# Fitting a minibinder to an ABC transporter ATP-binding protein

How can a small protein cover a surface that is oily in some places and charged in others? This site on an ABC transporter ATP-binding protein poses that problem, with leucines, isoleucines and phenylalanines among charged side chains and exposed loop backbone. Covering nonpolar groups releases water favorably, while burying polar groups is costly unless they find new partners.

Target sequence: MTTNRATEATTHASNQAGPGLSASSAPIPASSIISARGLSKVFGSGDQAVTAVKAVDMDIRPGEFLAVTGRSGSGKTTLLNMLAGLDQPTSGRVIFDGRNLDEFSEAQLVNLRRTRIGFVFQSFGLIPLLSAYENVELPLHIGGASWRERRQRAGEALELVGLGSRTNHRPYELSGGEQQRVAIARALVTGPSVLFADEPTGELDSVTGITIATILRDIARERGVTVITATHDLSLADMCSRRLEMADGEFTNSPSP

The starting binder has 63 residues and meets the site mainly through two helices.

Starting sequence: MKMTKKERKEELRRRLIFFYADLKALKDAIKNDKDMSEDEREYIKYFIKALEKRIESNEKMIA

Predicted structure:
Amino acid sequence: MTTNRATEATTHASNQAGPGLSASSAPIPASSIISARGLSKVFGSGDQAVTAVKAVDMDIRPGEFLAVTGRSGSGKTTLLNMLAGLDQPTSGRVIFDGRNLDEFSEAQLVNLRRTRIGFVFQSFGLIPLLSAYENVELPLHIGGASWRERRQRAGEALELVGLGSRTNHRPYELSGGEQQRVAIARALVTGPSVLFADEPTGELDSVTGITIATILRDIARERGVTVITATHDLSLADMCSRRLEMADGEFTNSPSP
Amino acid sequence: MKMTKKERKEELRRRLIFFYADLKALKDAIKNDKDMSEDEREYIKYFIKALEKRIESNEKMIA
């Protein structure tokens, strides 16, 4: 049985790494979809400066379901923003699918976010005047898909999140959990490689949050989409394949269970 | 946990980045696609109006 040995070898190799003064110089694994090296973000200037992310290094493999955990103010959201190309690092680099994001023009970053990245927000982010179907099909419209293709793909995305029979409802007619499922469908409809979810259960009760977490896990497991979530919800984090904890802008020494 | 006012404004700013890009793309489609059918043009205008209203609402909440 070879599959477990490959997984165990990767784990054992990471245990052999000695304490280095600068992990930021480590090579980028060929199998990584997103890597960060020496990634830092400072807000403000002078003696009022706040370092939100402090020289973070990480590698994310395709198809992972990764949780970044920590308290409010730990740097989680700032990290996700930089990984998604929404905010420029103060120093360090993000490598997306082998390319440094610093090499992208603004137009190329827009296109990257439109075609390769889905984003799910804590407060859903739906357009209230549009139905569930219309919210989900909008990215396909922008991408130039035909009416027939939009209907098929938006329908499939809504069925994937369990809303195939509620496509004509507007956000005010949907529960928070249903709105988040629409937001997930919208984020997936273009076929992205990576989905970022920032506190995706943070405005949901525990039962509804488990439903959302299960949908995200299944997206990663069954469709091979890389899912990165920032969360303090332990039920969501427990469903992730890997967990990285942040405090004060750094990953802690806490082991990954 | 409940978002603070600062955290909510930050989320709204992130969402606006996506909305501004979408709005520009839709407006460019109307302006540049000579072969667009009248039905498709009206449908895109409907999206533009809905998106503009959402953007205005978000901008007021941030202000």

All structures and binding effects here are computed predictions, not experimental findings. Each mutant is made from, and compared with, the working design, meaning the best design so far.

## 1. F18G

Binder F18, on helix 1, rests against target L86, R113, F119 and F121. What happens when glycine removes its side chain?

Result: Predicted affinity decreases sharply, and the mutant has no reliable binding pose. The ring probably fills a largely nonpolar hollow that glycine leaves empty. Glycine may also loosen the helix.

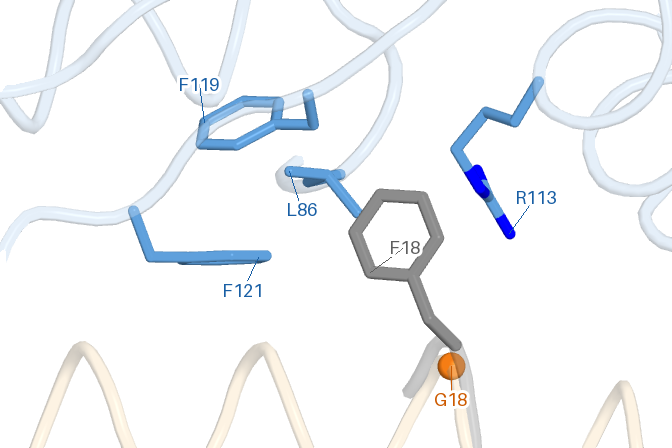
F18G laid onto the earlier design's pose by target L86, R113, F119 and F121, with the old side chain gray, the new one orange and target residues blue. Here and below, any dashes link polar atoms that lie close in one sampled model; the text goes by what most predictions agree on, which may be fewer bonds.

## 2. E40L

On helix 2, binder E40 forms a salt bridge with target R150 and both touches and hydrogen-bonds to H141. Can leucine take its place?

Result: There is a large decrease in predicted affinity. L40 only grazes those two residues, and binder F19 loses contact with target I127. The likely cost is the missing carboxylate, since leucine can form neither polar interaction.

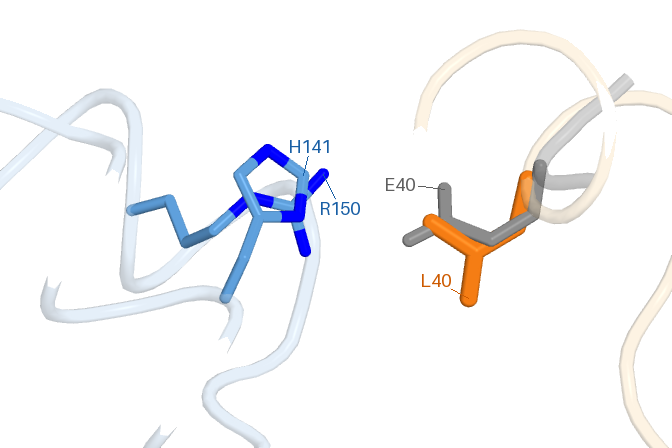
E40L with target H141 and R150.

## 3. F18M

Methionine is nonpolar like phenylalanine, but slimmer and more flexible. How does it fare in binder F18's place against target L86, R113, F119 and F121?

Result: Predicted affinity decreases. M18 keeps all of these contacts except R113. Binder A21 gains target V110, while binder A25 loses target I142. The loss is milder than with glycine, suggesting that a nonpolar chain partly replaces the ring.

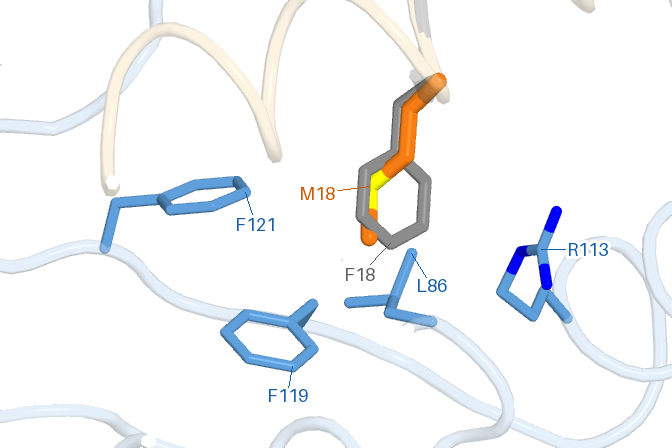
F18M with target L86, R113, F119 and F121.

## 4. R8I

Binder R8, on helix 1, only brushes target S123 and E203. What does isoleucine do here?

Result: The mutation decreases predicted affinity. I8 makes no lasting target contact. Binder R14 gains packing against target D198, and binder A25 loses target I142. Arginine may offer a useful attraction to E203 even with little direct contact.

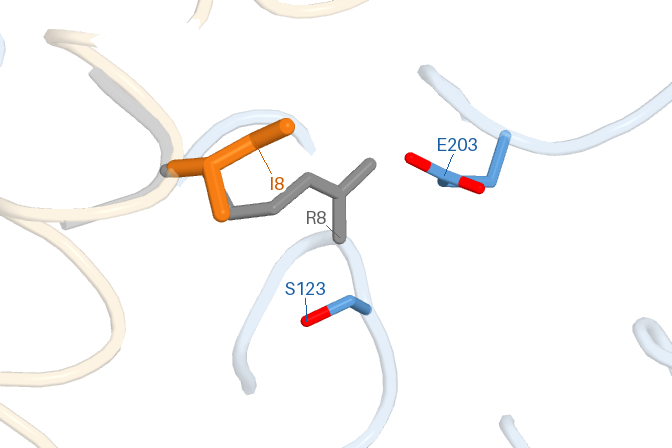
R8I with target S123 and E203.

## 5. D22F

Binder D22, on helix 1, lies against the nonpolar target residue I142. Would phenylalanine suit that neighbor better?

Result: Predicted affinity decreases steeply, with no dependable pose. The ring may be too large, or the lost charge may matter. The I142 contact alone does not explain the outcome.

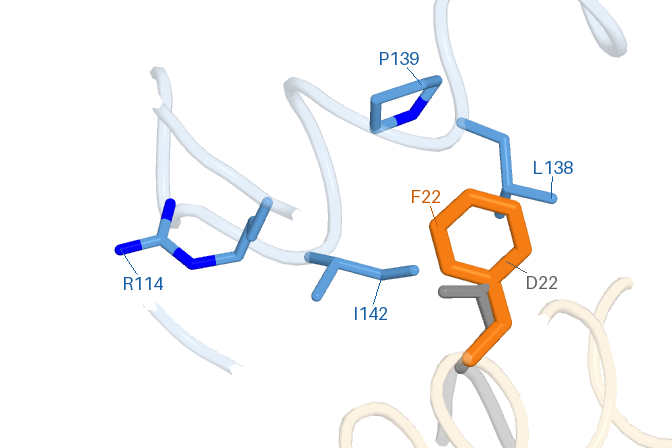
D22F with target R114, L138, P139 and I142.

## 6. L26Q

Binder L26, further along helix 1, nestles against target L138 and I142. What follows from putting polar glutamine there?

Result: A large decrease in predicted affinity follows. Q26 instead touches and hydrogen-bonds to target H141, while binder E40 loses its own bond to H141 and binder D22 loses I142. Despite some new packing along helix 2, the mutant seems to give up good nonpolar contacts for a hydrogen bond that merely replaces another.

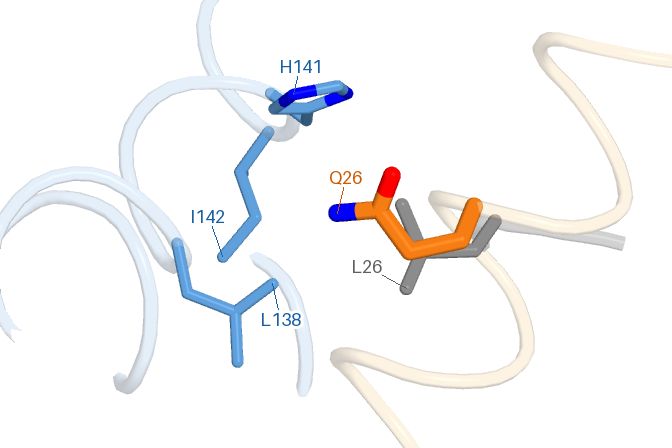
L26Q with target L138, H141 and I142.

## 7. A21L

Binder A21, on helix 1, scarcely reaches target V110 and R114. What does the longer side chain of leucine bring?

Result: Predicted affinity decreases greatly. L21 does pack against V110, but binder I17 loses target L86 and binder F18 loses target R113. The added bulk probably props the helix away from its neighboring contacts.

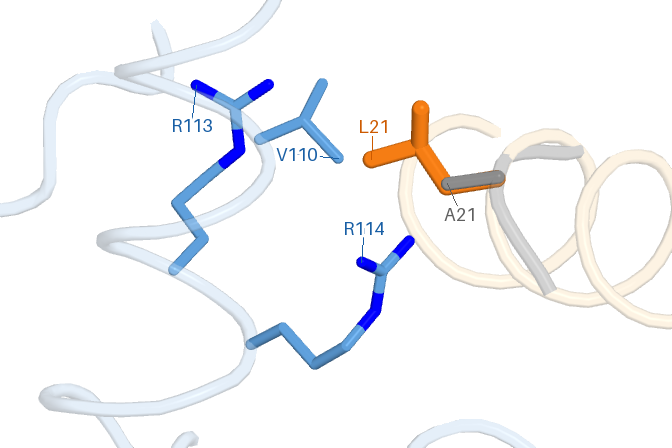
A21L with target V110, R113 and R114.

## 8. L51S

Binder L51, on helix 2, sits against I127 in a target loop. Is small, polar serine enough here?

Result: Predicted affinity decreases. S51 makes only glancing contact with target I127 and L138. Packing shifts around it: binder R54 gains I127, but binder F19 loses it and binder L26 loses L138. Serine is probably too short and polar to cover this patch.

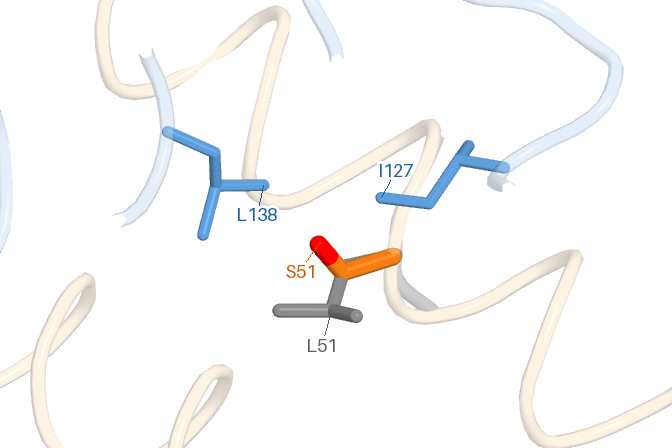
L51S with target I127 and L138.

## 9. D22G

Glycine removes the side chain that binder D22 sets against target I142. How does the interface respond to the extra room?

Result: The decrease in predicted affinity is large, and no trustworthy pose emerges. Crowding cannot explain this loss, so the missing carboxylate or a more flexible helix is a likelier cause.

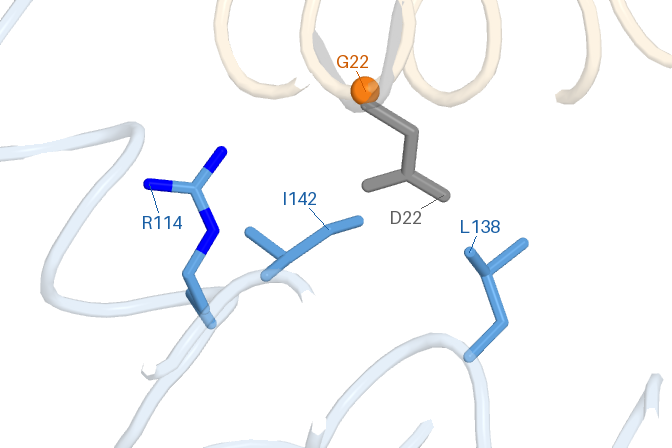
D22G laid onto the earlier design's pose, with target R114, L138 and I142.

## 10. I17L

Binder I17, on helix 1, contacts target L86. Leucine has the same atoms, branched differently. Are the two interchangeable?

Result: Predicted affinity decreases with leucine, which hardly touches L86. Isoleucine branches closer to the backbone, and that shape apparently puts its carbons where L86 can meet them.

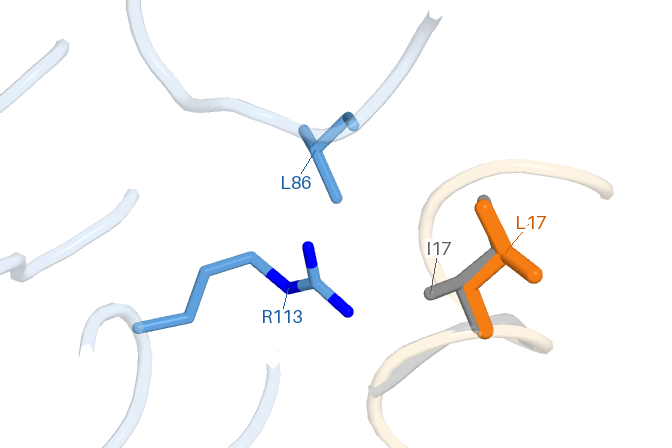
I17L with target L86 and R113.

## 11. D22N

Asparagine nearly matches the shape of binder D22, which touches target I142, but it is neutral. What does that difference do?

Result: It greatly decreases predicted affinity and leaves the pose uncertain. With size almost unchanged, the evidence points to the carboxylate. Attraction to nearby target R114 is one possibility, although the contacts show no such salt bridge.

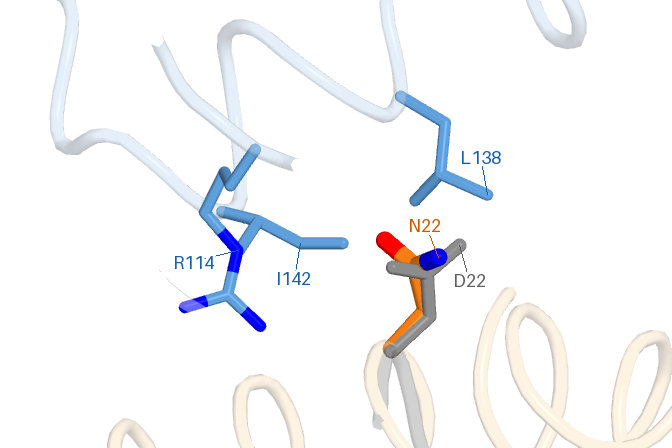
D22N laid onto the earlier design's pose, with target R114, L138 and I142.

## 12. D22Q

Glutamine is also neutral, but it reaches further than binder D22 and suits helices better. How does it fare beside target I142?

Result: Predicted affinity again decreases sharply, without a reliable pose. Extra reach and helix preference do not appear to make up for the negative charge.

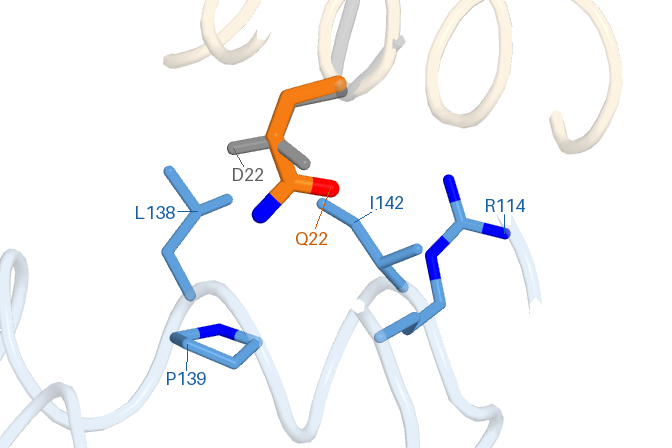
D22Q laid onto the earlier design's pose, with target R114, L138, P139 and I142.

## 13. L51R

Arginine has a long carbon stem and a charged tip. Can it take over binder L51's contact with target I127?

Result: Predicted affinity shows a large decrease, and the binder finds no convincing pose. Taken with the serine mutant, this suggests that the spot needs a nonpolar side chain, and that a bulky charge is especially hard to accommodate.

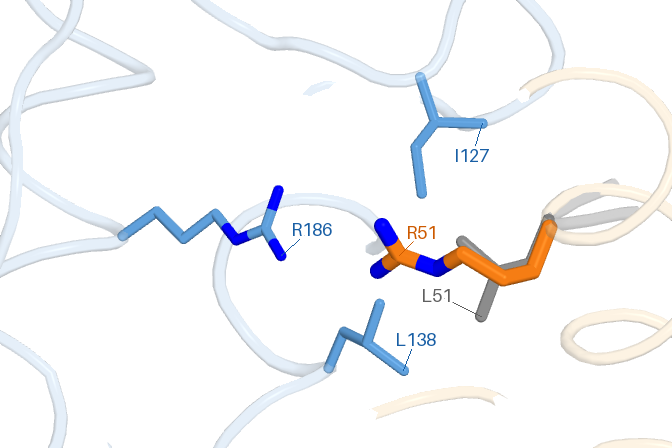
L51R with target I127, L138 and R186.

## 14. D22P

Proline offers a compact nonpolar ring where binder D22 meets target I142. What is its effect?

Result: Predicted affinity decreases steeply, and the pose is unresolved. Proline lacks the backbone NH that a helix uses, so it may distort helix 1. It also shares one feature with every other replacement here: it has no negative charge.

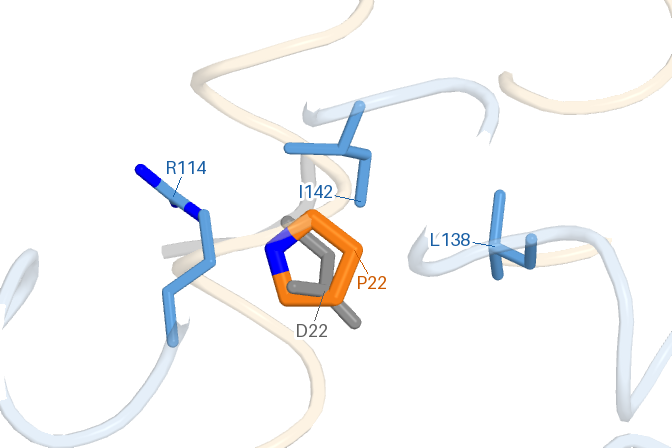
D22P laid onto the earlier design's pose, with target R114, L138 and I142.

## 15. Y43R

Binder Y43, on helix 2, hydrogen-bonds to target E137 and lies against E137 and H141. Target R150 is nearby. How does arginine fare among these charges?

Result: Predicted affinity increases greatly, and this mutant becomes the working design. R43 forms a salt bridge with E137, and binder R54 gains a hydrogen bond to the backbone of target L126. The new charge pair seems to outweigh both the lost ring packing and the closeness of positively charged R150.

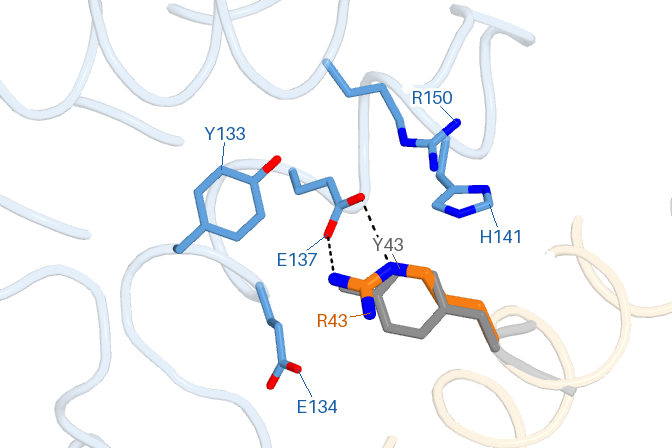
Y43R with target Y133, E134, E137, H141 and R150.

## 16. R15Q

In the working design, binder R15 on helix 1 touches target F121 and G125 and hydrogen-bonds to S123. What changes with shorter, neutral glutamine?

Result: Predicted affinity increases, so R15Q is carried forward alongside Y43R. Q15 keeps the F121 contact and the S123 bond but leaves G125. Binder R14 gains a hydrogen bond to target N81 and packing against F121, and binder E11 gains target Q122, though binder F19 loses target I127. Glutamine may do arginine's job without burying an unpaired charge, while letting its neighbors settle.

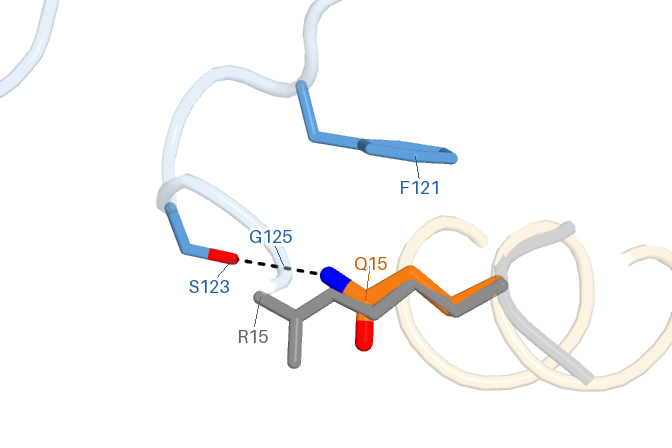
R15Q with target F121, S123 and G125.

## 17. E11D

Binder E11, on helix 1, lies along target F121, Q122 and S123 and hydrogen-bonds to both the backbone and side chain of S123. Does it matter if aspartate shortens it by one carbon?

Result: Predicted affinity is essentially unchanged, and the working design keeps E11. D11 holds both hydrogen bonds but loses the packing, while binder M3, Q15 and F47 pick up contacts. The bonds may be what counts most, or the gains may offset the losses.

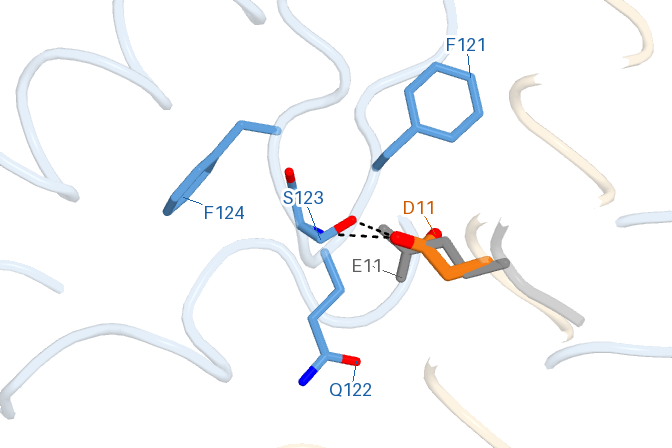
E11D with target F121, Q122, S123 and F124.

## 18. M1I

Binder M1, in the N-terminal loop, touches target H232 and makes a backbone-to-backbone hydrogen bond with G202. What does branched isoleucine change?

Result: Predicted affinity stays about level, so M1 is retained. I1 preserves both interactions and adds a backbone hydrogen bond with target Q122. Because the hydrogen bonding here uses the backbone, the exact side chain may matter little.

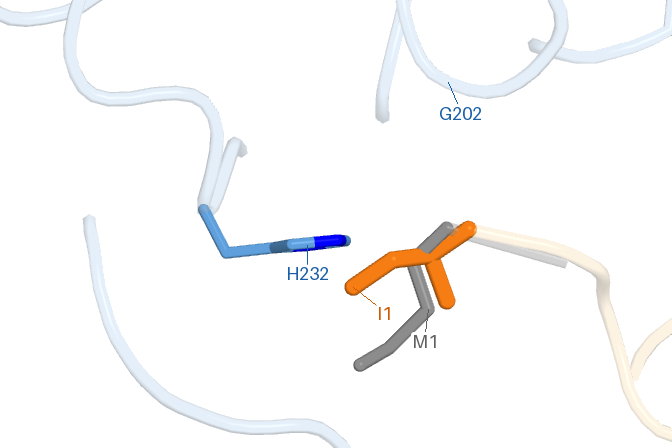
M1I with target G202 and H232.

## What this target wants from a binder

The best design overall carries Y43R and R15Q. Its predicted affinity is far higher than that of the starting binder, and its interface is modelled with confidence.

Final sequence: MKMTKKERKEELRRQLIFFYADLKALKDAIKNDKDMSEDERERIKYFIKALEKRIESNEKMIA

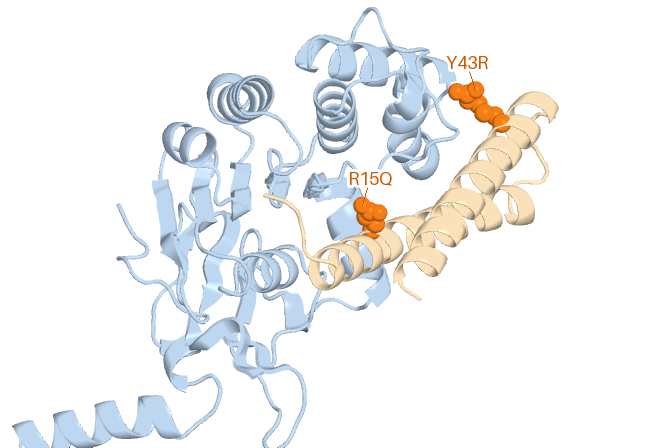
The final complex, with the target pale blue, the binder pale orange and the side chains that differ from the start as orange spheres.

The predictions favor closely fitted nonpolar side chains over the target's oily patches. Binder F18 supplies a ring for the hollow at target L86, R113, F119 and F121, with I17 beside it on L86. Binder L26 covers target L138 and I142, and L51 covers I127. Position 21, facing target V110, does better with alanine than with bulky leucine.

Among the polar positions, the predictions favor binder E40 opposite target H141 and R150, R43 opposite E137, and R8 opposite E203, with which it forms a salt bridge in the final design. Aspartate is preferred at 22, although its contacts do not show why. Near target S123, neutral glutamine suits position 15, and either acidic residue serves at 11. Position 1 accepts methionine or isoleucine. Binder R14, Y46 and F47 also make extensive contacts, but no mutant tests them.

The changes to avoid, according to the predictions, are shrinking the ring at 18, altering the branching at 17, adding bulk at 21, making 26 or 51 polar, and removing the charge at 8, 22 or 40.